# Tuning a helical minibinder against a bacterial PAS domain

Target, a bacterial PAS domain-containing protein: MQDVTLSFIAEFAPELLNPALDAIMVTNCQGIIQWVNPRFSALTGYSASEAIGNTPRLLSSGVHSQGFYQAMWQPLLQQGFWQGDIWNKRKNGQIYPQKLTINAIYNAQQQVCAYAAFFTEKQTP

Starting binder, 65 residues: MSKREFRRLMREKRERIRELWRELRRLERRGESSSLEAQQIRAAIIRLILEMMRLYQKMKEAERQ

Predicted starting complex, target first:
């Protein structure tokens, strides 16, 4: 329930609003978006309600091949981590480069229960 | 759980996230963004956020009763 999440964050965890150098997106183990921080919305143009329930394909620019995504998932499934550059697309259609870091999150049974994506501002080459 | 206990737990997790976030930034400035330590810090931050959301939802459910 994302509408109460913003009220909750403002009242109990304002630092999650403030140190938003990274946009954050958290999915379940099936890749369905469960939560995003306000920096994600500022970066992508998608509100939390628009993002939650979708997959990260929501941000796809169409620039990357299927092979690119396979190369991302291989180390993510094997090592629980991937980092690289990706061209994503904002809600307004603008395609932009960013650094993406993905961590698998494990439960007590050492099974992946979530994936966390951190989007870092990329300096223009 | 009481509202007082809930607020205490949230403060503790919030403070821990703040500390972890500062350390992650330090590692990133040193070029250690992909290090095992940075990976562990990111995972810890996310676990704390998910725990806080779970506690909030539990508190909401208790208030409905």
């Amino acid at each position: 329930m994302q509408d109460v999440t913003l009220s909750f964050i403002a009242e109990f965890a304002p630092e999650l609003l403030n140190p938003a150098l990274d946009a954050i997106m958290v999915t379940n183990c099936q890749g369905i978006i469960q939560w995003v921080n306000p920096r994600f919305s500022a970066l992508t143009g998608y509100s939390a309600s628009e993002a939650i329930g979708n997959t990260p394909r929501l941000l796809s620019s169409g620039v990357h091949s299927q092979g690119f995504y396979q190369a991302m998932w291989q180390p993510l499934l094997q090592q629980g981590f991937w980092q690289g550059d990706i061209w994503n697309k904002r809600k307004n259609g603008q395609i932009y480069p960013q650094k993406l870091t993905i961590n698998a999150i494990y439960n007590a049974q050492q099974q992946v229960c979530a994936y966390a994506a951190f989007f870092t501002e990329k300096q223009t080459p | 759980m009481s509202k007082r206990e809930f607020r205490r737990l949230m403060r503790e997790k919030r403070e821990r996230i703040r500390e972890l976030w500062r350390e992650l930034r330090r590692l990133e400035r040193r070029g250690e963004s992909s290090s095992l330590e940075a990976q562990q810090i990111r995972a810890a931050i996310i676990r704390l956020i998910l725990e806080m959301m779970r506690l909030y939802q539990k508190m909401k459910e208790a208030e409905r009763q």

The binder is two helices joined by a loop. Its first helix lies along the target's helical Phe12, Glu15 and Leu16 and reaches the loop around Asp22. Its second crosses a largely hydrophobic sheet bearing target Val26, Trp35, Phe81, Ile105 and Phe118, and ends beside target Val4 and Phe8.

All structures and binding effects here are computed, and none has been tested experimentally. Each design modifies the baseline, the best sequence so far.

## 1. R18M/Q39R/M52Q

Binder Arg18 forms a salt bridge with target Glu15. Binder Gln39 touches target Phe81 and makes a backbone hydrogen bond with Asn103, while binder Met52 rests on target Phe8.

The variant complex is predicted to hold about as tightly as the baseline, which stays. Met18 packs against target Glu15, and the other replacements keep their predecessors' contacts. The salt bridge seems dispensable.

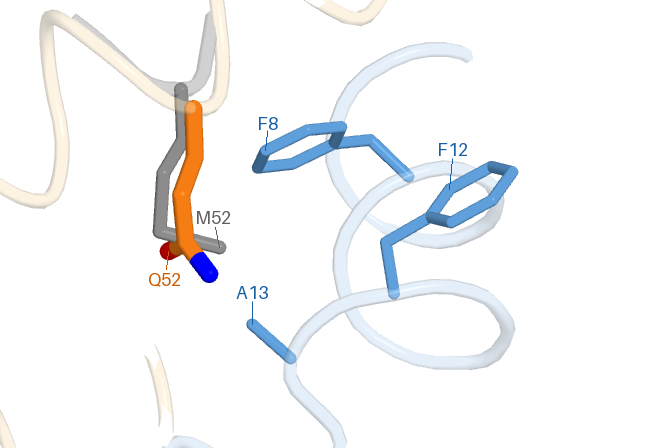
M52Q near target Phe8, Phe12 and Ala13, with the old side chain gray, the new one orange and target residues blue. Throughout, dashed lines are the polar contacts of just the one model drawn; the discussion ignores those that don't recur across predictions.

## 2. R25W/Q39Y/A43F

Binder Arg25 hydrogen-bonds to the target's Pro19 backbone and leans on Leu21. Gln39 meets target Phe81 and Asn103, and Ala43 grazes target Ile105.

This variant is modeled to engage the target less strongly than the baseline and is dropped. Trp25 preserves the old contacts, but Tyr39 loses the backbone bond and Phe43 hardly reaches target Asn103. The added rings may disturb the second helix, whose Ile49 leaves target Trp35.

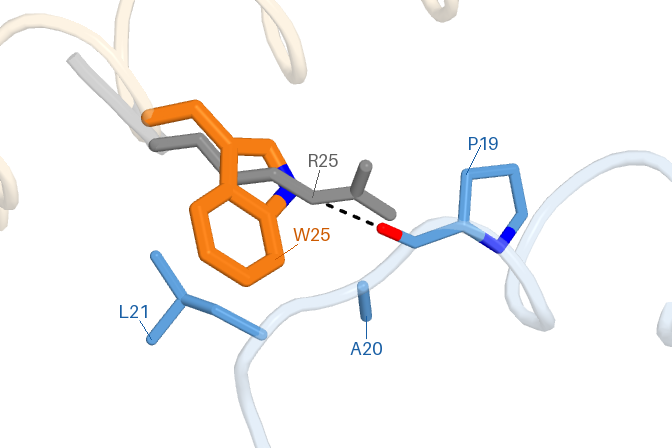
R25W near target Pro19, Ala20 and Leu21, with the old binder overlaid on the new pose.

## 3. S34Y/A43Y/K60M

Binder Ser34, in the loop, brushes target Phe81 and Gln83. Ala43 skims target Ile105, and Lys60 lies against target Val4.

After these changes, affinity is expected to fall, so the baseline stands. Tyr34 packs on target Gln83, Gly84 and Lys99 and hydrogen-bonds to Asp85 and the Gly84 backbone. However, Tyr43 and Met60 find no stable partner, and the binder loses its bond to target Asn103 and its packing on Val26. Gains at the edge apparently cannot offset losses nearer the center.

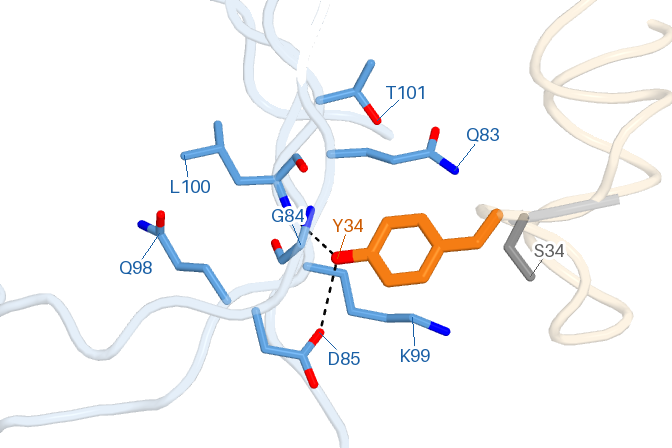
S34Y near target Gln83, Gly84, Asp85 and Lys99, with the old binder overlaid on the new pose.

## 4. R18K/E28R/S33D

Binder Arg18 pairs with target Glu15, Glu28 sits near the like-charged target Asp22, and Ser33 hydrogen-bonds to target Gln83.

The computed binding call is essentially unchanged, and the baseline is retained. Lys18, Arg28 and Asp33 form salt bridges with target Glu15, Asp22 and Lys99, respectively. Better charge matching brings no clear benefit, perhaps because water competes for these groups.

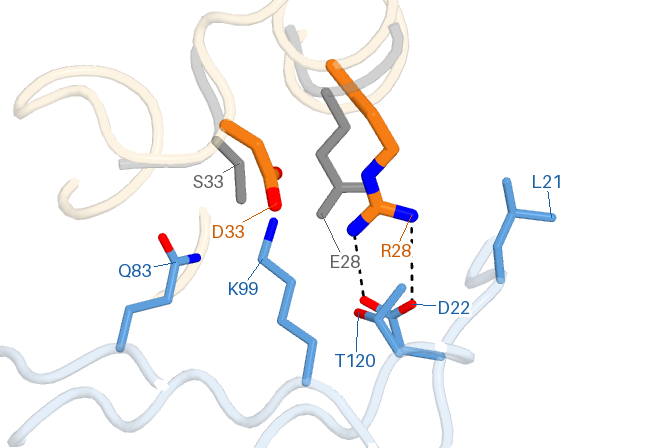
E28R and S33D near target Asp22, Gln83 and Lys99.

## 5. R14K/R42N/R47Y

Binder Arg14 packs on target Phe12 and forms a salt bridge with Glu15. Arg42 lies across target Thr101 and Phe118, while Arg47 only skirts target Ile105 and Tyr106.

The binder with these changes is predicted to underperform the baseline and is set aside. Tyr47 settles on target Ile105, but Lys14 loses target Glu15 and Asn42 loses target Thr101. Binder Trp21 also leaves target Phe118. The shorter replacements probably lack arginine's reach.

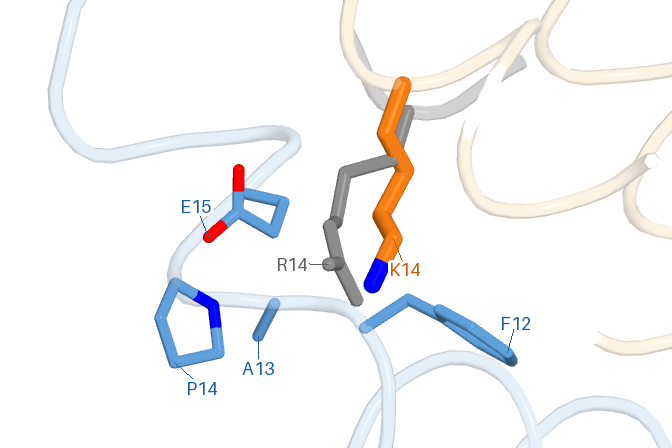
R14K near target Phe12 and Glu15.

## 6. W21V/I46L/R47Y

Binder Trp21 covers target Pro19, Ile24 and Phe118. Ile46 nests among target Val26, Ile105, Ala116 and Phe118, and Arg47 sits at the fringe by target Ile105.

These changes greatly loosen the predicted grip and are discarded. No reliable bound arrangement emerges. Shrinking tryptophan while altering the branching at position 46 could spoil the fit around target Phe118, though the individual effects are unresolved.

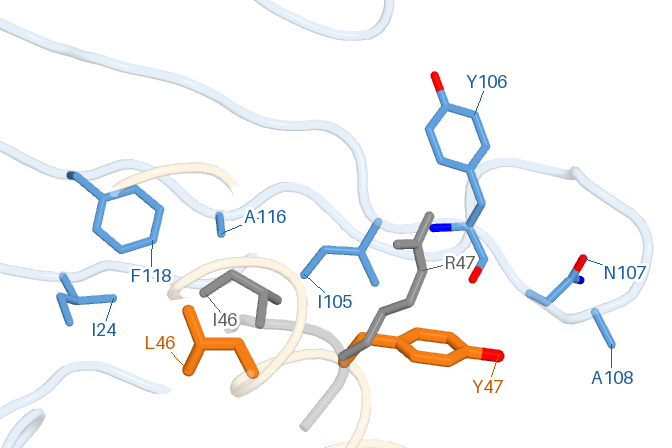
I46L and R47Y near target Ile105, Tyr106, Ala116 and Phe118.

## 7. Q39R/R47E/M52Y

Binder Gln39 contacts target Phe81 and Asn103, Arg47 lightly touches target Ile105 and Tyr106, and Met52 meets target Phe8.

The resulting complex is computed to be less tight than the baseline, which remains. The contacts hardly change and do not explain the loss. Since Q39R was tolerated in design 1, the charge reversal at 47 or the ring at 52 is the likelier cause.

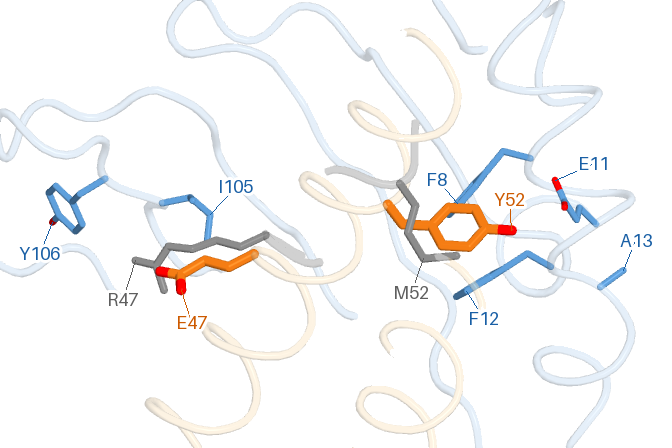
M52Y and R47E near target Phe8, Phe12, Ile105 and Tyr106.

## 8. R18L/W21K/M53Y

Binder Arg18 pairs with target Glu15, Trp21 spans target Pro19, Ile24 and Phe118, and Met53 rests on target Trp35.

This variant is predicted to engage about as strongly as the baseline and does not replace it. The binder shifts: Lys21 takes over the target Glu15 salt bridge from Arg14 and bonds to the target's Phe12 backbone. Tyr53 moves to target Met1 and Val4, while Leu18 has no lasting contact. The different placement may compensate for losing tryptophan.

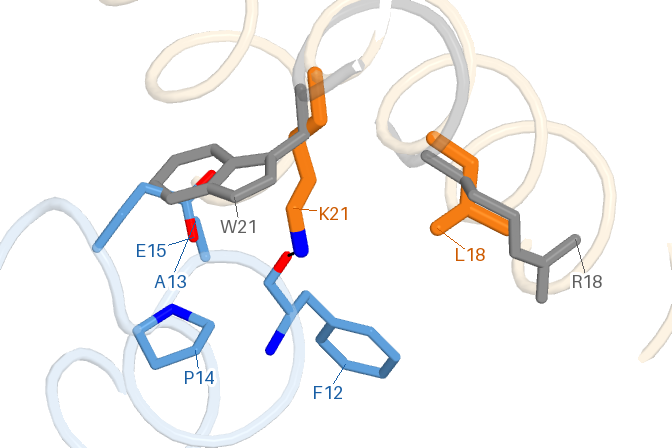
W21K and R18L near target Phe12 and Glu15, with the old binder overlaid on the new pose.

## 9. R25M/R42E/Y56K

Binder Arg25 holds the target's Pro19 backbone, Arg42 covers target Thr101 and Phe118, and Tyr56 fits against target Val4, Phe8 and Phe12.

After these changes, a large loss in affinity is expected, and the baseline stands. The binder cannot be placed with confidence. Removing a hydrogen-bond donor, reversing a charge and putting lysine against a hydrophobic patch could each contribute.

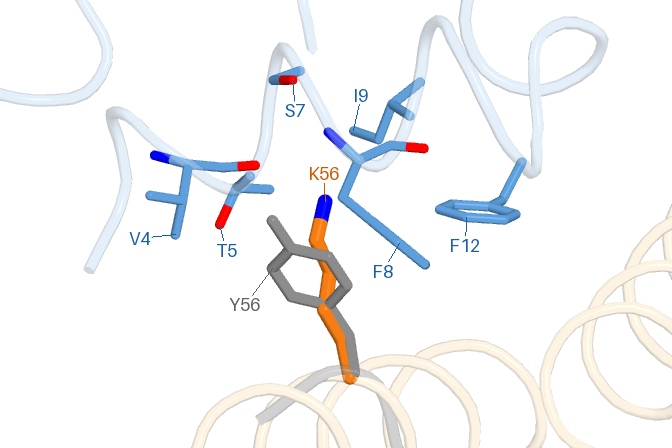
Y56K near target Val4, Phe8 and Phe12, with the variant overlaid on the earlier pose.

## 10. R7T/E15K/I46F

The binder's Arg7 and Glu15 have no persistent target partners. Its Ile46 contacts target Val26, Ile105, Ala116 and Phe118.

The predicted binding call is weaker than the baseline, so none of this is kept. Thr7 and Lys15 remain unengaged. Phe46 loses target Val26, while binder Gln39 loses its bond to target Asn103 and Arg42 leaves target Thr101. The ring may be too large to let the helix seat closely.

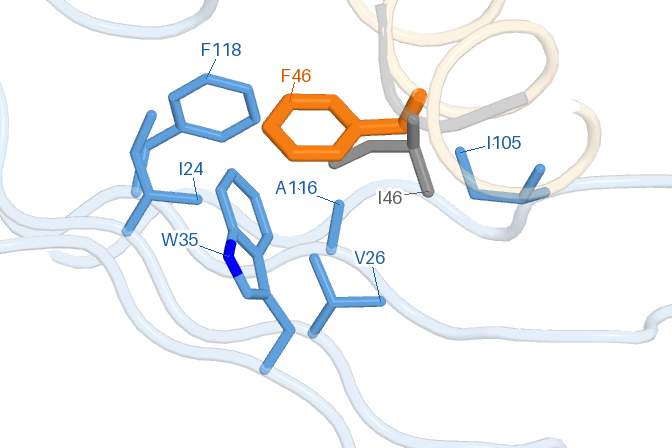
I46F near target Val26, Ile105, Ala116 and Phe118.

## 11. R18L/I46V/I49S

Binder Arg18 pairs with target Glu15, Ile46 sits on the sheet between target Val26, Ile105, Ala116 and Phe118, and Ile49 touches target Trp35.

The binder with these changes is predicted to outbind the baseline and becomes the new one. Val46 keeps target Val26 and Phe118, Ser49 still touches target Trp35, and Leu18 has no steady partner. Binder Arg25 now bonds to the target's Ala20 backbone and forms a salt bridge with Asp22. Smaller side chains may let the binder settle better, though no single change can be credited.

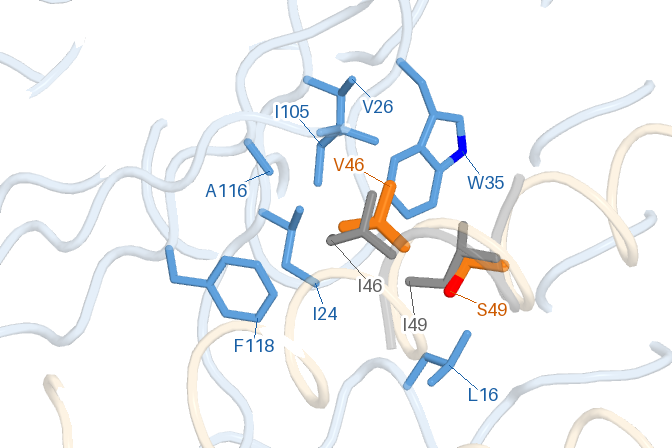
I46V and I49S near target Val26, Trp35 and Phe118.

## 12. E28A/R42K/V46H

Binder Glu28 lies near target Asp22. Arg42 now spans target Thr101, Asn103 and Phe118, and Val46 touches target Val26 and Phe118.

These changes sharply loosen the modeled grip and are not retained. No dependable pose results. Histidine probably fits the hydrophobic site poorly, and lysine keeps arginine's charge without its flat packing surface.

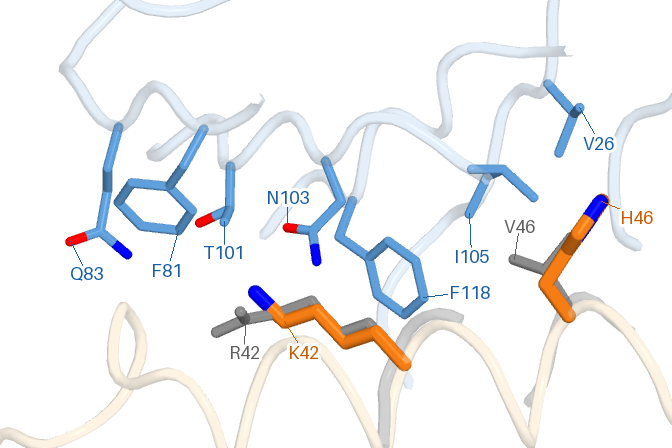
R42K and V46H near target Val26, Thr101, Asn103 and Phe118, with the variant overlaid on the earlier pose.

## 13. R14H/R25Q/E28P

Binder Arg14 pairs with target Glu15, Arg25 holds the target's Ala20 backbone and Asp22, and Glu28 neighbors that same aspartate.

The complex is predicted to be far less tight than the baseline, which stays. Its geometry is uncertain. The changes remove positive charges facing target acids, and proline may also distort the first helix.

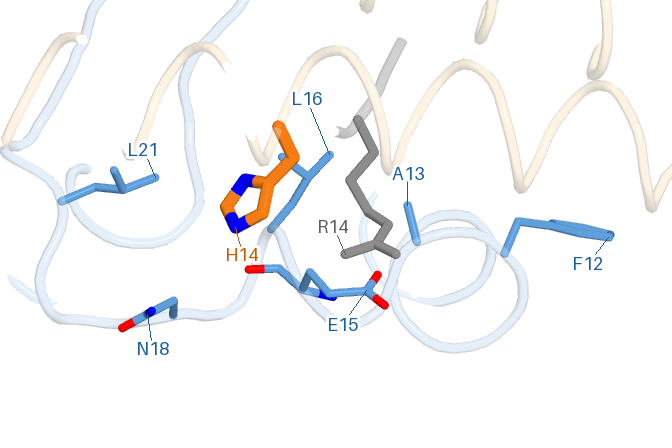
R14H near target Phe12, Glu15 and Leu16.

## 14. S34Q/R42Y/K60T

Binder Ser34 rests on target Phe81, and Arg42 on target Thr101, Asn103 and Phe118. Lys60 has no stable contact in this baseline.

The variant is computed to engage much less strongly and is dropped. Gln34 bonds to target Gln83, Tyr42 exchanges target Asn103 for Phe81, and Thr60 stays free. The binder shifts, with Val46 leaving target Val26 and Leu50 leaving target Trp35. The bulkier side chains may pull the helix out of register.

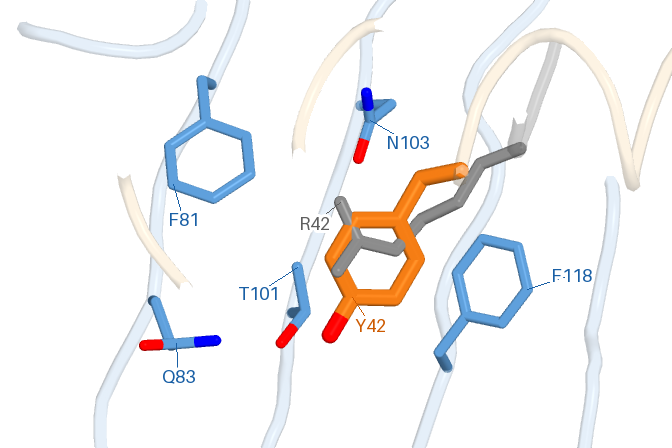
R42Y near target Phe81, Thr101, Asn103 and Phe118.

## 15. S33R/R42E/L50K

Binder Ser33 hydrogen-bonds to target Gln83, Arg42 lies over target Thr101, Asn103 and Phe118, and Leu50 touches target Trp35.

After these changes, predicted affinity drops steeply, so the baseline holds. No convincing bound structure appears. R42E recurs from design 9, making it a suspect, although a charged lysine against target Trp35 may also be costly.

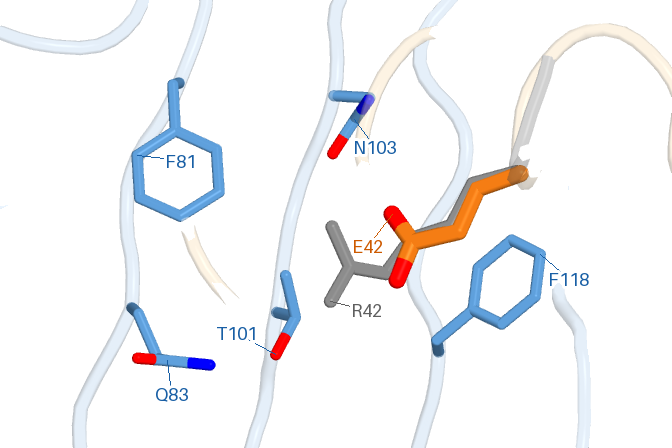
R42E near target Thr101, Asn103 and Phe118, with the variant overlaid on the earlier pose.

## 16. F6Q/R7E/E28F

In this baseline, binder Phe6 and Arg7 both pack on target Phe12, and Arg7 pairs with target Glu11. Binder Glu28 sits near target Asp22.

The modeled binding call is greatly weakened, and the changes are discarded. None of the new residues holds a contact. The binder moves, separating Trp21 from target Phe118 and Arg25 from target Ala20. Glu7 may repel target Glu11, and losing the cover over target Phe12 could unseat the first helix.

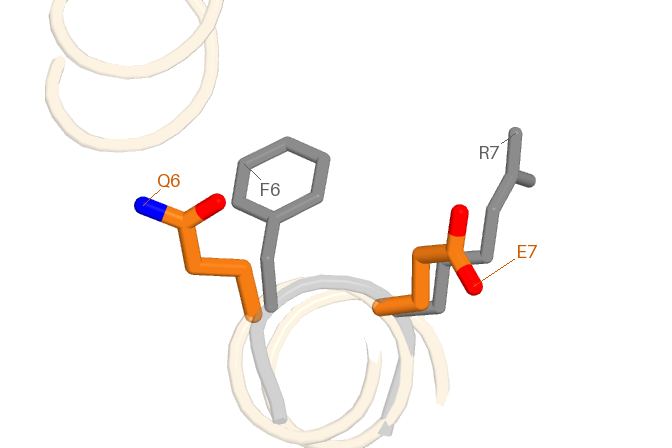
R7E and F6Q, with the old binder overlaid on the new pose and no target residue close enough to draw.

## 17. M10H/R42W/K60V

Binder Met10 lies against target Phe8 and Phe12, Arg42 spans target Thr101, Asn103 and Phe118, and Lys60 is unengaged.

The binder with these changes is expected to fall far short of the baseline and is set aside. Its placement is unresolved. Rigid rings may fit poorly where flexible methionine and arginine followed the target's surface.

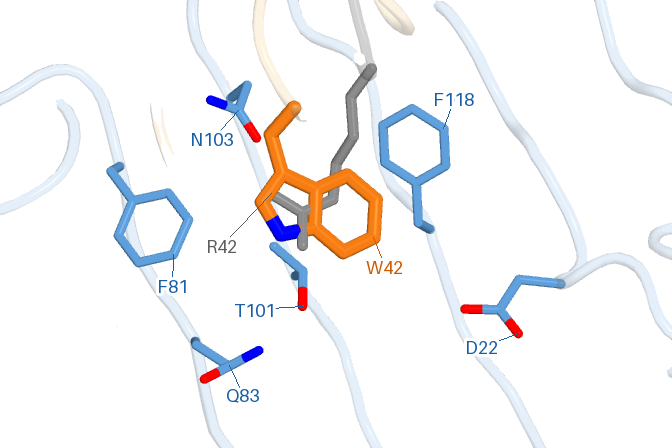
R42W near target Phe81, Thr101, Asn103 and Phe118.

## 18. F6Y/R25A/M52Y

Binder Phe6 touches target Phe12, Arg25 holds target Ala20 and Asp22, and Met52 rests on target Phe8.

These changes severely loosen the predicted grip, leaving the baseline in place. The variant has no trustworthy pose. Alanine cannot supply arginine's polar bonds, a plausible cause, though M52Y also accompanied the loss in design 7.

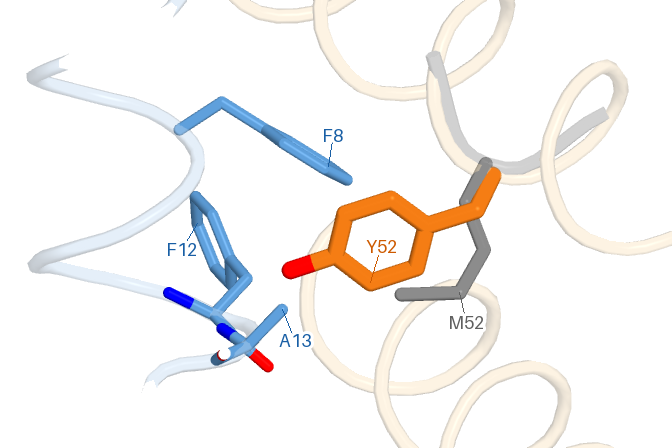
M52Y near target Phe8, Phe12 and Ala13, with the variant overlaid on the earlier pose.

## 19. S34A/L50M/M53D

Binder Ser34 contacts target Phe81, Leu50 contacts target Trp35, and Met53 now lies on target Phe8.

The complex is predicted to be tighter than the baseline, and all the changes are kept. Ala34 and Met50 preserve their predecessors' contacts, while Asp53 packs against target Trp35 and hydrogen-bonds to it. A carboxylate suits the indole NH, so this bond may explain the gain, although the change is not tested alone.

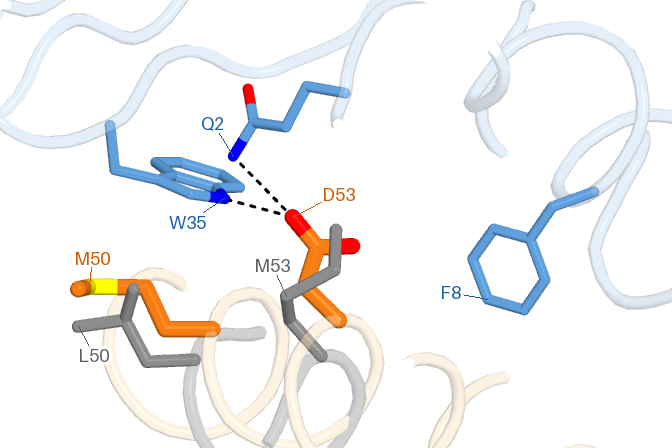
M53D and L50M near target Gln2, Phe8 and Trp35.

## The final binder and what the target favors

Design 19 is the best overall. It carries R18L/S34A/I46V/I49S/L50M/M53D, has a confidently modeled interface and is predicted to bind far better than the start.

Final sequence: MSKREFRRLMREKRERILELWRELRRLERRGESASLEAQQIRAAIVRLSMEMDRLYQKMKEAERQ

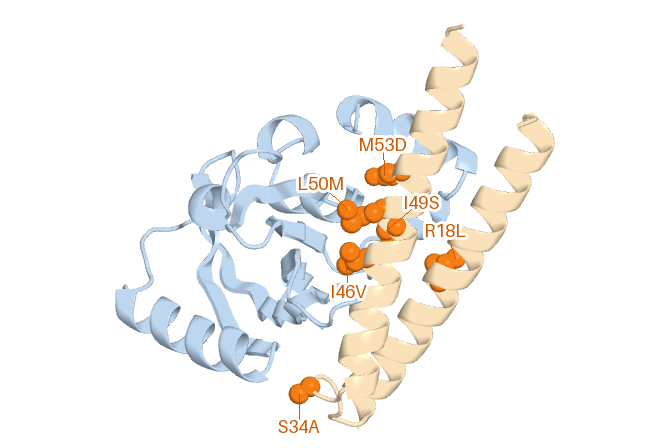
The final complex, with the target pale blue, the binder pale orange and side chains that differ from the start as orange spheres.

On the sheet, the predictions favor a compact, branched binder residue at 46, with valine meeting target Val26 and Phe118. Designs with leucine, phenylalanine or histidine there all fare worse. So does every design replacing binder Arg42, which lies over target Thr101, Asn103 and Phe118. Target Trp35 is best served by small Ser49, flexible Met50 and the hydrogen-bond acceptor Asp53. These preferences are inferred from grouped changes.

Along the first helix, the predictions favor binder arginines at 7, 14 and 25, facing target Glu11, Glu15 and Asp22. Binder Phe6, Met10 and Tyr56 give hydrophobic cover to target Phe8 and Phe12, and Trp21 covers target Ile24 and Phe118. Position 18 is permissive, and its leucine ends up against target Glu15 and Leu16.

The predictions argue against bulky binder residues at 34, 43 and 52, and against giving up the arginines at 25 and 42. Extra salt bridges around the loop bring no evident gain, and close fit on the sheet appears to matter more.